The target was the bacterial protein Pathogenicity locus, or possibly one domain of it.

Target sequence: MAFSSNEKELLRTVKGVGPKVIARLEELGFSGFEELAEADARDITKAISEELGASCWRNSPMARAAIEGAIRLAQEKSEGKGS

Starting minibinder: SVEGMTDEEVAAYVVDFVNFQYDFSGEEKDHKEALALVKKLGPAQNKEVAKYGMRAHAELAKQHEKASSNEEVAAIFAKSLQDHIAFVKKVLAQ

The two are predicted to dock like this:
């Protein structure tokens, strides 16, 4: 499952969210902003660290900030999607 | 700090930081080079490189606060990975 091209384009505007970070989110099973908007950044960075067998993702304020920014974007776009 | 870590945990951290630098830079060629180089490190060298990595991670956090775009973030991580490679080469040459 994967984000749409439009969602990926929007995600890439978030500081620290590049193609590899987006791929990590997809590997965890995220495929849309409605799902991402409900997530907790600490859970995501911990899950990435567990998947890699590593500690930097769960311990880094930079990784946390990138995922928090992605979640905020998803929340904004989900709330703004009524017309 | 590396105090209290097993040799295996220290070696794992060295590889972990290389992978982390790759995840935020996307520098595939440097990533492959760094992984090949860190495999050559012995336990004492791994401790030296891991101490470097912890300082470099703190430095990245400071640079990251000043960065305002994805291009800037990718650049600081790419630079960090290049500097890491240079440090590992220096350690291996000792």
């Amino acid at each position: 499952m994967a984000f749409s091209s439009n969602e990926k384009e929007l995600l890439r505007t978030v500081k620290g969210v590049g193609p590899k970070v987006i791929a990590r989110l997809e590997e965890l099973g995220f495929s849309g902003f409605e799902e991402l908007a409900e997530a907790d950044a600490r859970d995501i960075t911990k899950a990435i660290s567990e998947e890699l067998g590593a500690s930097c993702w769960r311990n880094s304020p930079m990784a946390r900030a990138a995922i928090e920014g992605a979640i905020r974007l998803a929340q904004e776009k989900s709330e703004g999607k009524g017309s | 700090s590396v105090e209290g870590m097993t040799d295996e945990e220290v070696a794992a951290y060295v590889v972990d930081f290389v992978n982390f630098q790759y995840d935020f830079s996307g520098e595939e060629k440097d990533h492959k080079e760094a992984l090949a180089l860190v495999k050559k490190l012995g336990p004492a060298q791994n401790k030296e490189v891991a101490k470097y990595g912890m300082r470099a991670h703190a430095e990245l956090a400071k640079q990251h606060e000043k960065a305002s775009s994805n291009e800037e973030v990718a650049a600081i991580f790419a630079k960090s990975l290049q500097d890491h490679i240079a440090f590992v080469k220096k350690v291996l040459a000792q």

All structures and effects described here are unverified predictions from a structural model, not measurements.

## Design 1: F24Y+L60Y

F24Y+L60Y sharply decreased predicted affinity relative to the starting design, which remained the reference. Binder Phe24 (helix 1) had rested against target Gly16, Val21, Trp57 and Ala63, and binder Leu60 (helix 3) against target Met62. The variant could not be docked reliably. These largely nonpolar sites may accommodate hydroxyl groups poorly, but neither substitution could be blamed individually.

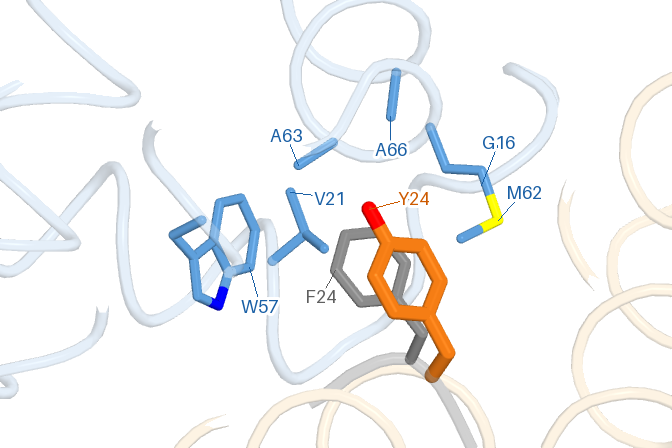
F24Y near target Gly16, Val21, Trp57 and Ala63, with the old side chain gray, the new one orange and target residues blue. These views use one predicted model apiece and draw its polar contacts as dashes; the text counts only contacts that most of the models share.

## Design 2: A61P

A61P left computed binding essentially unchanged and was not retained. In binder helix 3, Ala61 had only grazed target Pro61 and Met62, whereas proline packed against Met62. That gain may have been offset elsewhere: binder His57 lost its hydrogen bond to target Ser60 and its contact with Met62, and binder Phe20 lost contact with target Ala63.

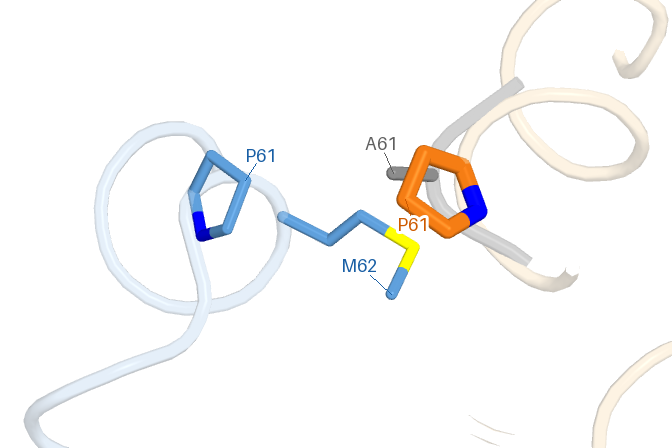
A61P beside target Pro61 and Met62.

## Design 3: D23H

With D23H, the design ranked far lower. Binder Asp23 (helix 1) had formed a salt bridge with target Arg24, and both hydrogen-bonded to and lay against target Trp57. No dependable complex was obtained with histidine, which is bulkier and lacks the negative charge that probably suited this site.

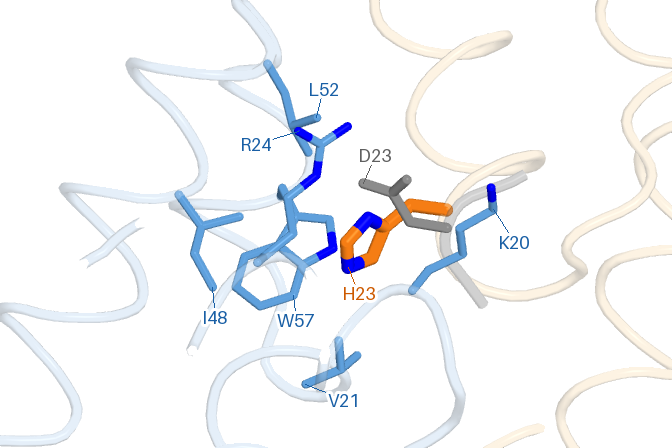
D23H near target Lys20, Arg24 and Trp57.

## Design 4: E65Q

E65Q made no appreciable difference to predicted affinity and was not kept. Glutamate and glutamine at this binder helix 3 position both only brushed target Lys15, suggesting that the charge contributed little.

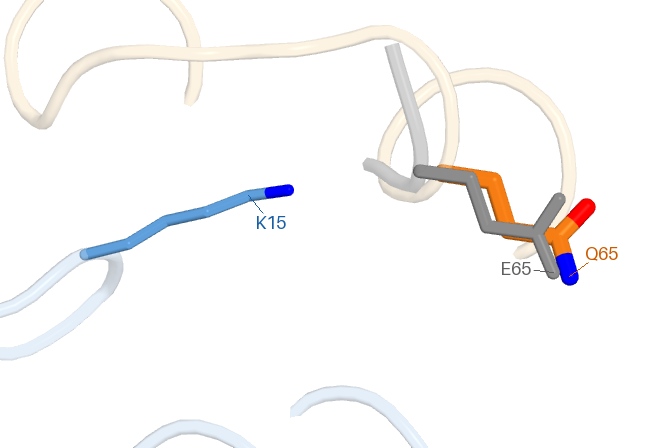
E65Q beside target Lys15.

## Design 5: D16A+N70D

Computed binding went down with D16A+N70D. Binder Asp16 (helix 1) had contacted target Ala54 and Cys56 and hydrogen-bonded to Ser55 and the Ser55–Cys56 backbone. Alanine kept only the Ala54 contact.

In binder helix 4, Asn70 had hydrogen-bonded to the backbone of target Arg12, Gly16 and Val17. Aspartate instead made a salt bridge with Arg12 and a hydrogen bond to the Gly18 backbone, while binder Phe20 gained contact with target Met62. The lost bonds at position 16 were a plausible cause, though the pairing left this open.

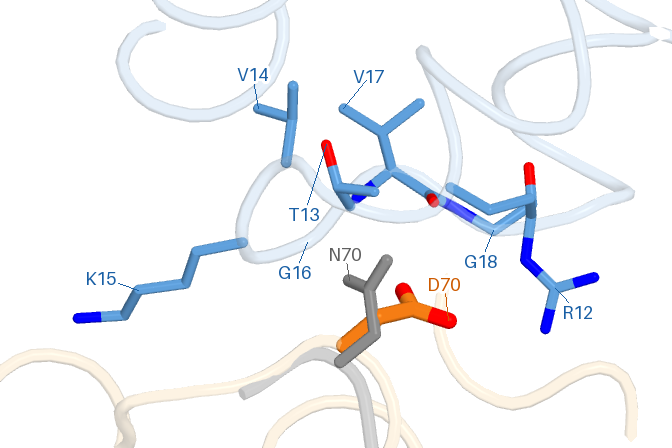
N70D beside the target segment from Arg12 to Gly18.

## Design 6: D23G

D23G was predicted to diminish binding. Glycine offered a backbone hydrogen bond to target Arg24 but lost the salt bridge and the interactions with target Trp57. Binder Asn19 gained contacts with target Leu52 and Gly53, while the binder's Phe20, Phe24 and His57 each gave up an interaction. As with histidine, the result pointed to a need for the carboxylate.

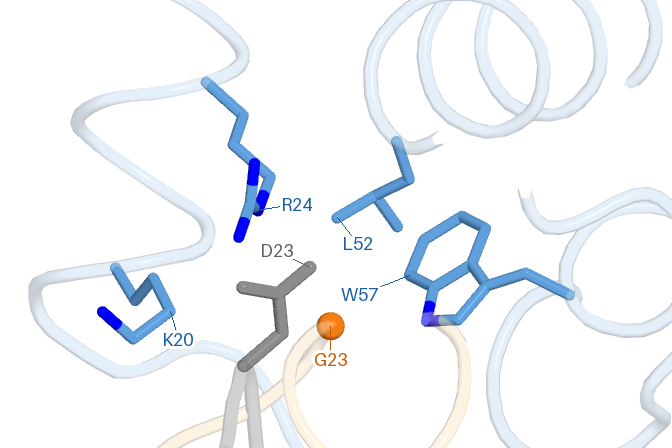
D23G near target Lys20, Arg24, Leu52 and Trp57.

## Design 7: F24L+N70S

The F24L+N70S design ranked lower than the reference. Its placement on the target was uncertain, so the new contacts could not be assessed. Leucine may have filled the site of binder Phe24 less completely, and serine has less reach than binder Asn70, but their effects were not separated.

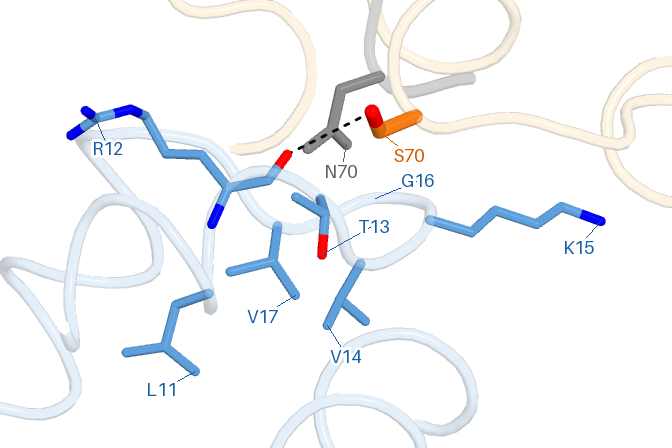
N70S beside the target segment from Leu11 to Val17.

## Design 8: D16N

Predicted affinity decreased with D16N. The binder's asparagine preserved the contacts with target Ala54 and Cys56 and the hydrogen bond to the Cys56 backbone, but no longer bonded to Ser55. Because the two side chains are similar in size, the loss probably reflected the carboxylate's greater ability to accept hydrogen bonds.

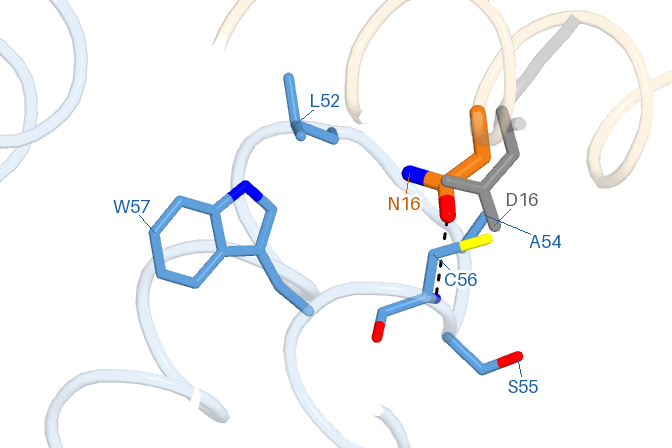
D16N near target Ala54, Ser55 and Cys56.

## Design 9: F20M

F20M sent computed binding steeply down. Binder Phe20 (helix 1) had nestled among target Cys56, Trp57, Ser60 and Ala63, and with methionine the model found no convincing binding arrangement. Hydrophobicity alone appeared insufficient, perhaps because a flexible chain could not replace a flat, rigid ring.

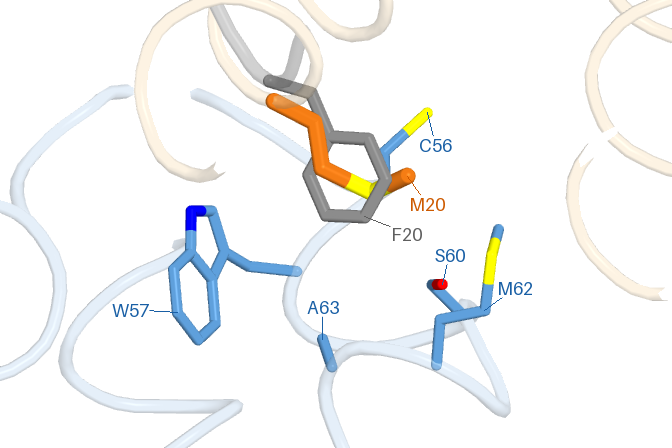
F20M near target Cys56, Trp57, Ser60 and Ala63.

## Design 10: H64W

H64W was predicted to boost binding greatly, and this design became the reference. Binder His64 (helix 3) had lain against target Lys15 and Met62, with its backbone hydrogen-bonded to Lys15. Tryptophan maintained these interactions and extended to target Gly16 and Ala65, and binder Tyr22 gained a hydrogen bond to target Lys20. The larger indole ring probably covered nonpolar surface that histidine had left exposed.

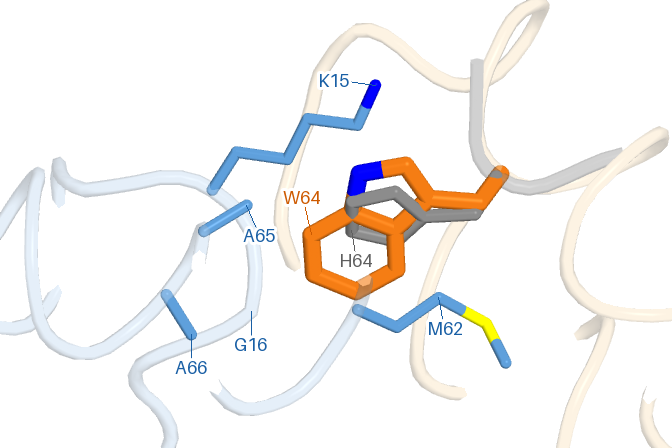
H64W near target Lys15, Gly16, Met62, Ala65 and Ala66.

## Design 11: F24N

Added to the H64W reference, F24N greatly decreased predicted affinity. The binder's asparagine made only glancing contact with target Gly16 and none with Val21, Trp57 or Ala63. Binder Trp64 also lost contact with Gly16, although binder Glu65 gained a backbone hydrogen bond to target Lys15. A small polar group evidently could not fill this hydrophobic site.

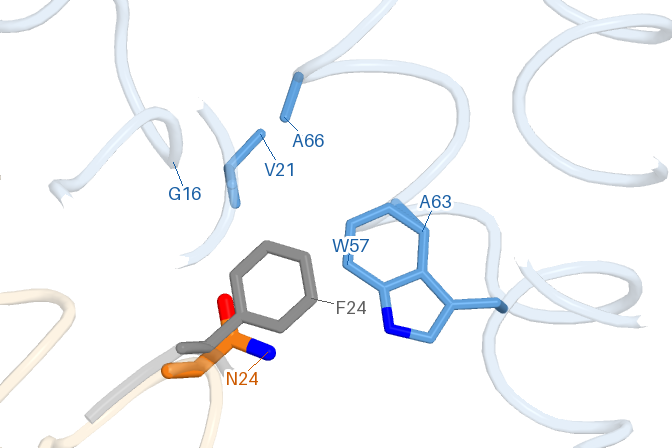
F24N near target Gly16, Val21, Trp57 and Ala63.

## Design 12: L60E+A67P

L60E+A67P ranked far lower. Binder Glu60 still touched target Met62, and Pro67, in the binder loop after helix 3, kept alanine's backbone hydrogen bond to target Lys15. The contacts therefore did not explain the drop. A charge beside methionine or a proline-constrained loop could each have been costly.

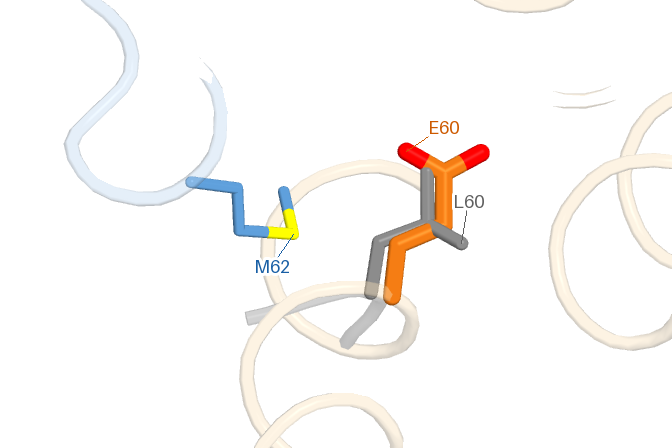
L60E beside target Met62.

## Design 13: K32E

Computed binding held about level with K32E, and the substitution was not adopted. Neither side chain at this binder helix 2 position made lasting contact with the target, consistent with the charge reversal having little effect.

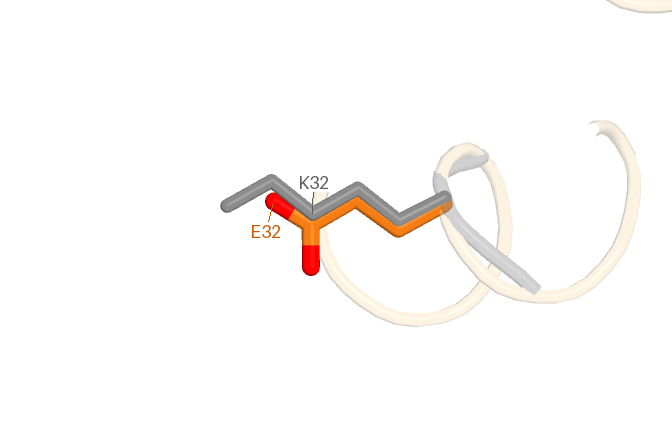
K32E, with no target residue close enough to be drawn.

## Design 14: G26D+N70E

G26D+N70E increased predicted affinity, and both substitutions joined H64W in the reference. In the binder loop after helix 1, Gly26 had scarcely reached target Lys20. Aspartate lay against that lysine, possibly aided by their opposite charges, while binder Tyr22 lost its hydrogen bond to it.

Binder Glu70 contacted target Val17 and Gly18, replacing asparagine's hydrogen bonds to the backbone of Arg12, Val14, Gly16 and Val17. Those bonds were thus dispensable in this combination, but the gain could not be assigned to either substitution.

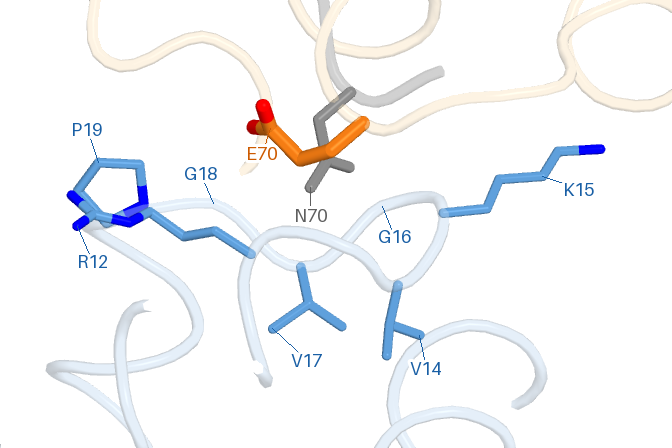
N70E near target Arg12 and the segment from Val14 to Pro19.

## Design 15: F20Y+W64Y

F20Y+W64Y was predicted to diminish binding severely. Binder Tyr20 hydrogen-bonded to target Ser60 but lost contact with Trp57 and Ala63. Binder Tyr64 added a hydrogen bond to the target Lys15 backbone but lacked tryptophan's contacts with Gly16, Ala65 and Ala66. Binder Phe24 and His57 also lost interactions. The new hydrogen bonds apparently did not compensate for the reduced packing, though each substitution's share was unknown.

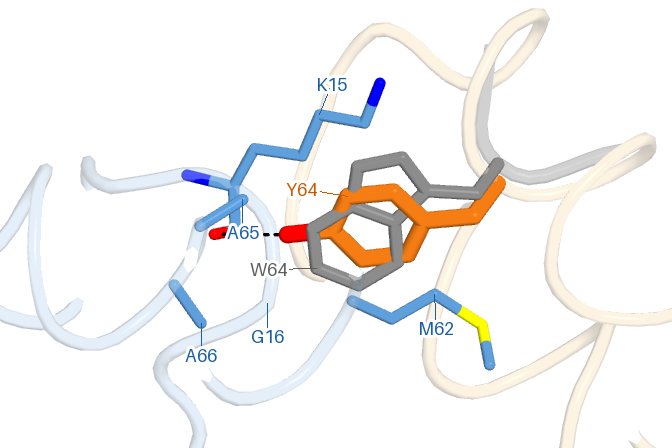
W64Y near target Lys15, Gly16, Met62, Ala65 and Ala66.

## Design 16: F24Y+V73T

With F24Y+V73T, computed binding went far down. Binder Tyr24 retained the contacts of phenylalanine. In binder helix 4, Val73 had rested against target Lys15 and Gly16; threonine still touched Lys15 but exchanged the Gly16 packing for a hydrogen bond to its backbone. Binder Tyr22 regained its bond to target Lys20. These modest changes did not account for so large a decrease. Burying hydroxyl groups may have been unfavorable, as suspected in design 1, but F24Y was never tested alone.

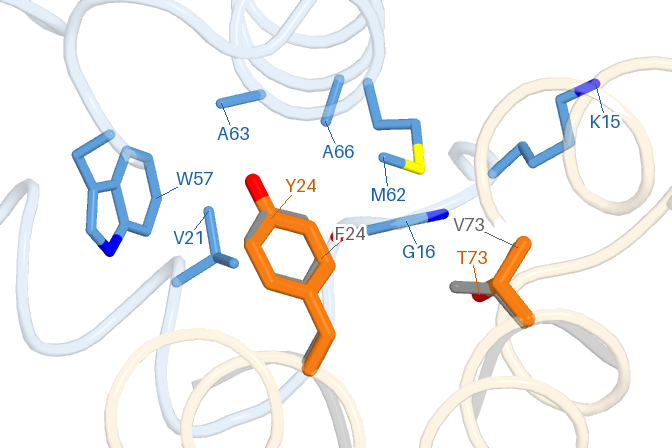
F24Y+V73T near target Lys15, Gly16, Val21, Trp57 and Ala63.

## Final design and target preferences

The best design was design 14, carrying G26D+H64W+N70E. It ranked far higher than the starting design, and its interface was predicted with confidence.

Final sequence: SVEGMTDEEVAAYVVDFVNFQYDFSDEEKDHKEALALVKKLGPAQNKEVAKYGMRAHAELAKQWEKASSEEEVAAIFAKSLQDHIAFVKKVLAQ

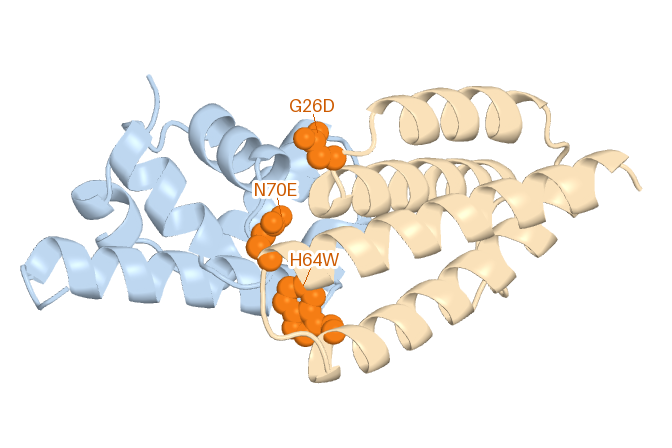
The final complex, with the target pale blue, the binder pale orange and side chains differing from the start shown as orange spheres.

The predictions favored an aromatic core: binder Phe20 and Phe24 around target Trp57 and Ala63, and a large tryptophan at binder position 64 spanning target Lys15, Gly16, Met62, Ala65 and Ala66. Nonpolar binder residues bordered this core, with Leu60 and Phe77 against target Met62 and Val73 against target Lys15 and Gly16, although their individual contributions were not isolated.

Around the core, the predictions favored aspartate at binder position 16, hydrogen-bonded to target Ser55, and at position 23, paired with target Arg24. Binder Asp26 beside target Lys20 and Glu70 beside target Val17 and Gly18 were favored as a pair. The substitutions tried at binder positions 32, 61 and 65 mattered little.

The changes to avoid, according to the predictions, were removing either carboxylate at binder positions 16 and 23 and replacing the core rings with smaller or more flexible side chains. Every design that placed a more polar residue at binder position 20, 24, 60 or 73 also ranked far lower, even when it added hydrogen bonds.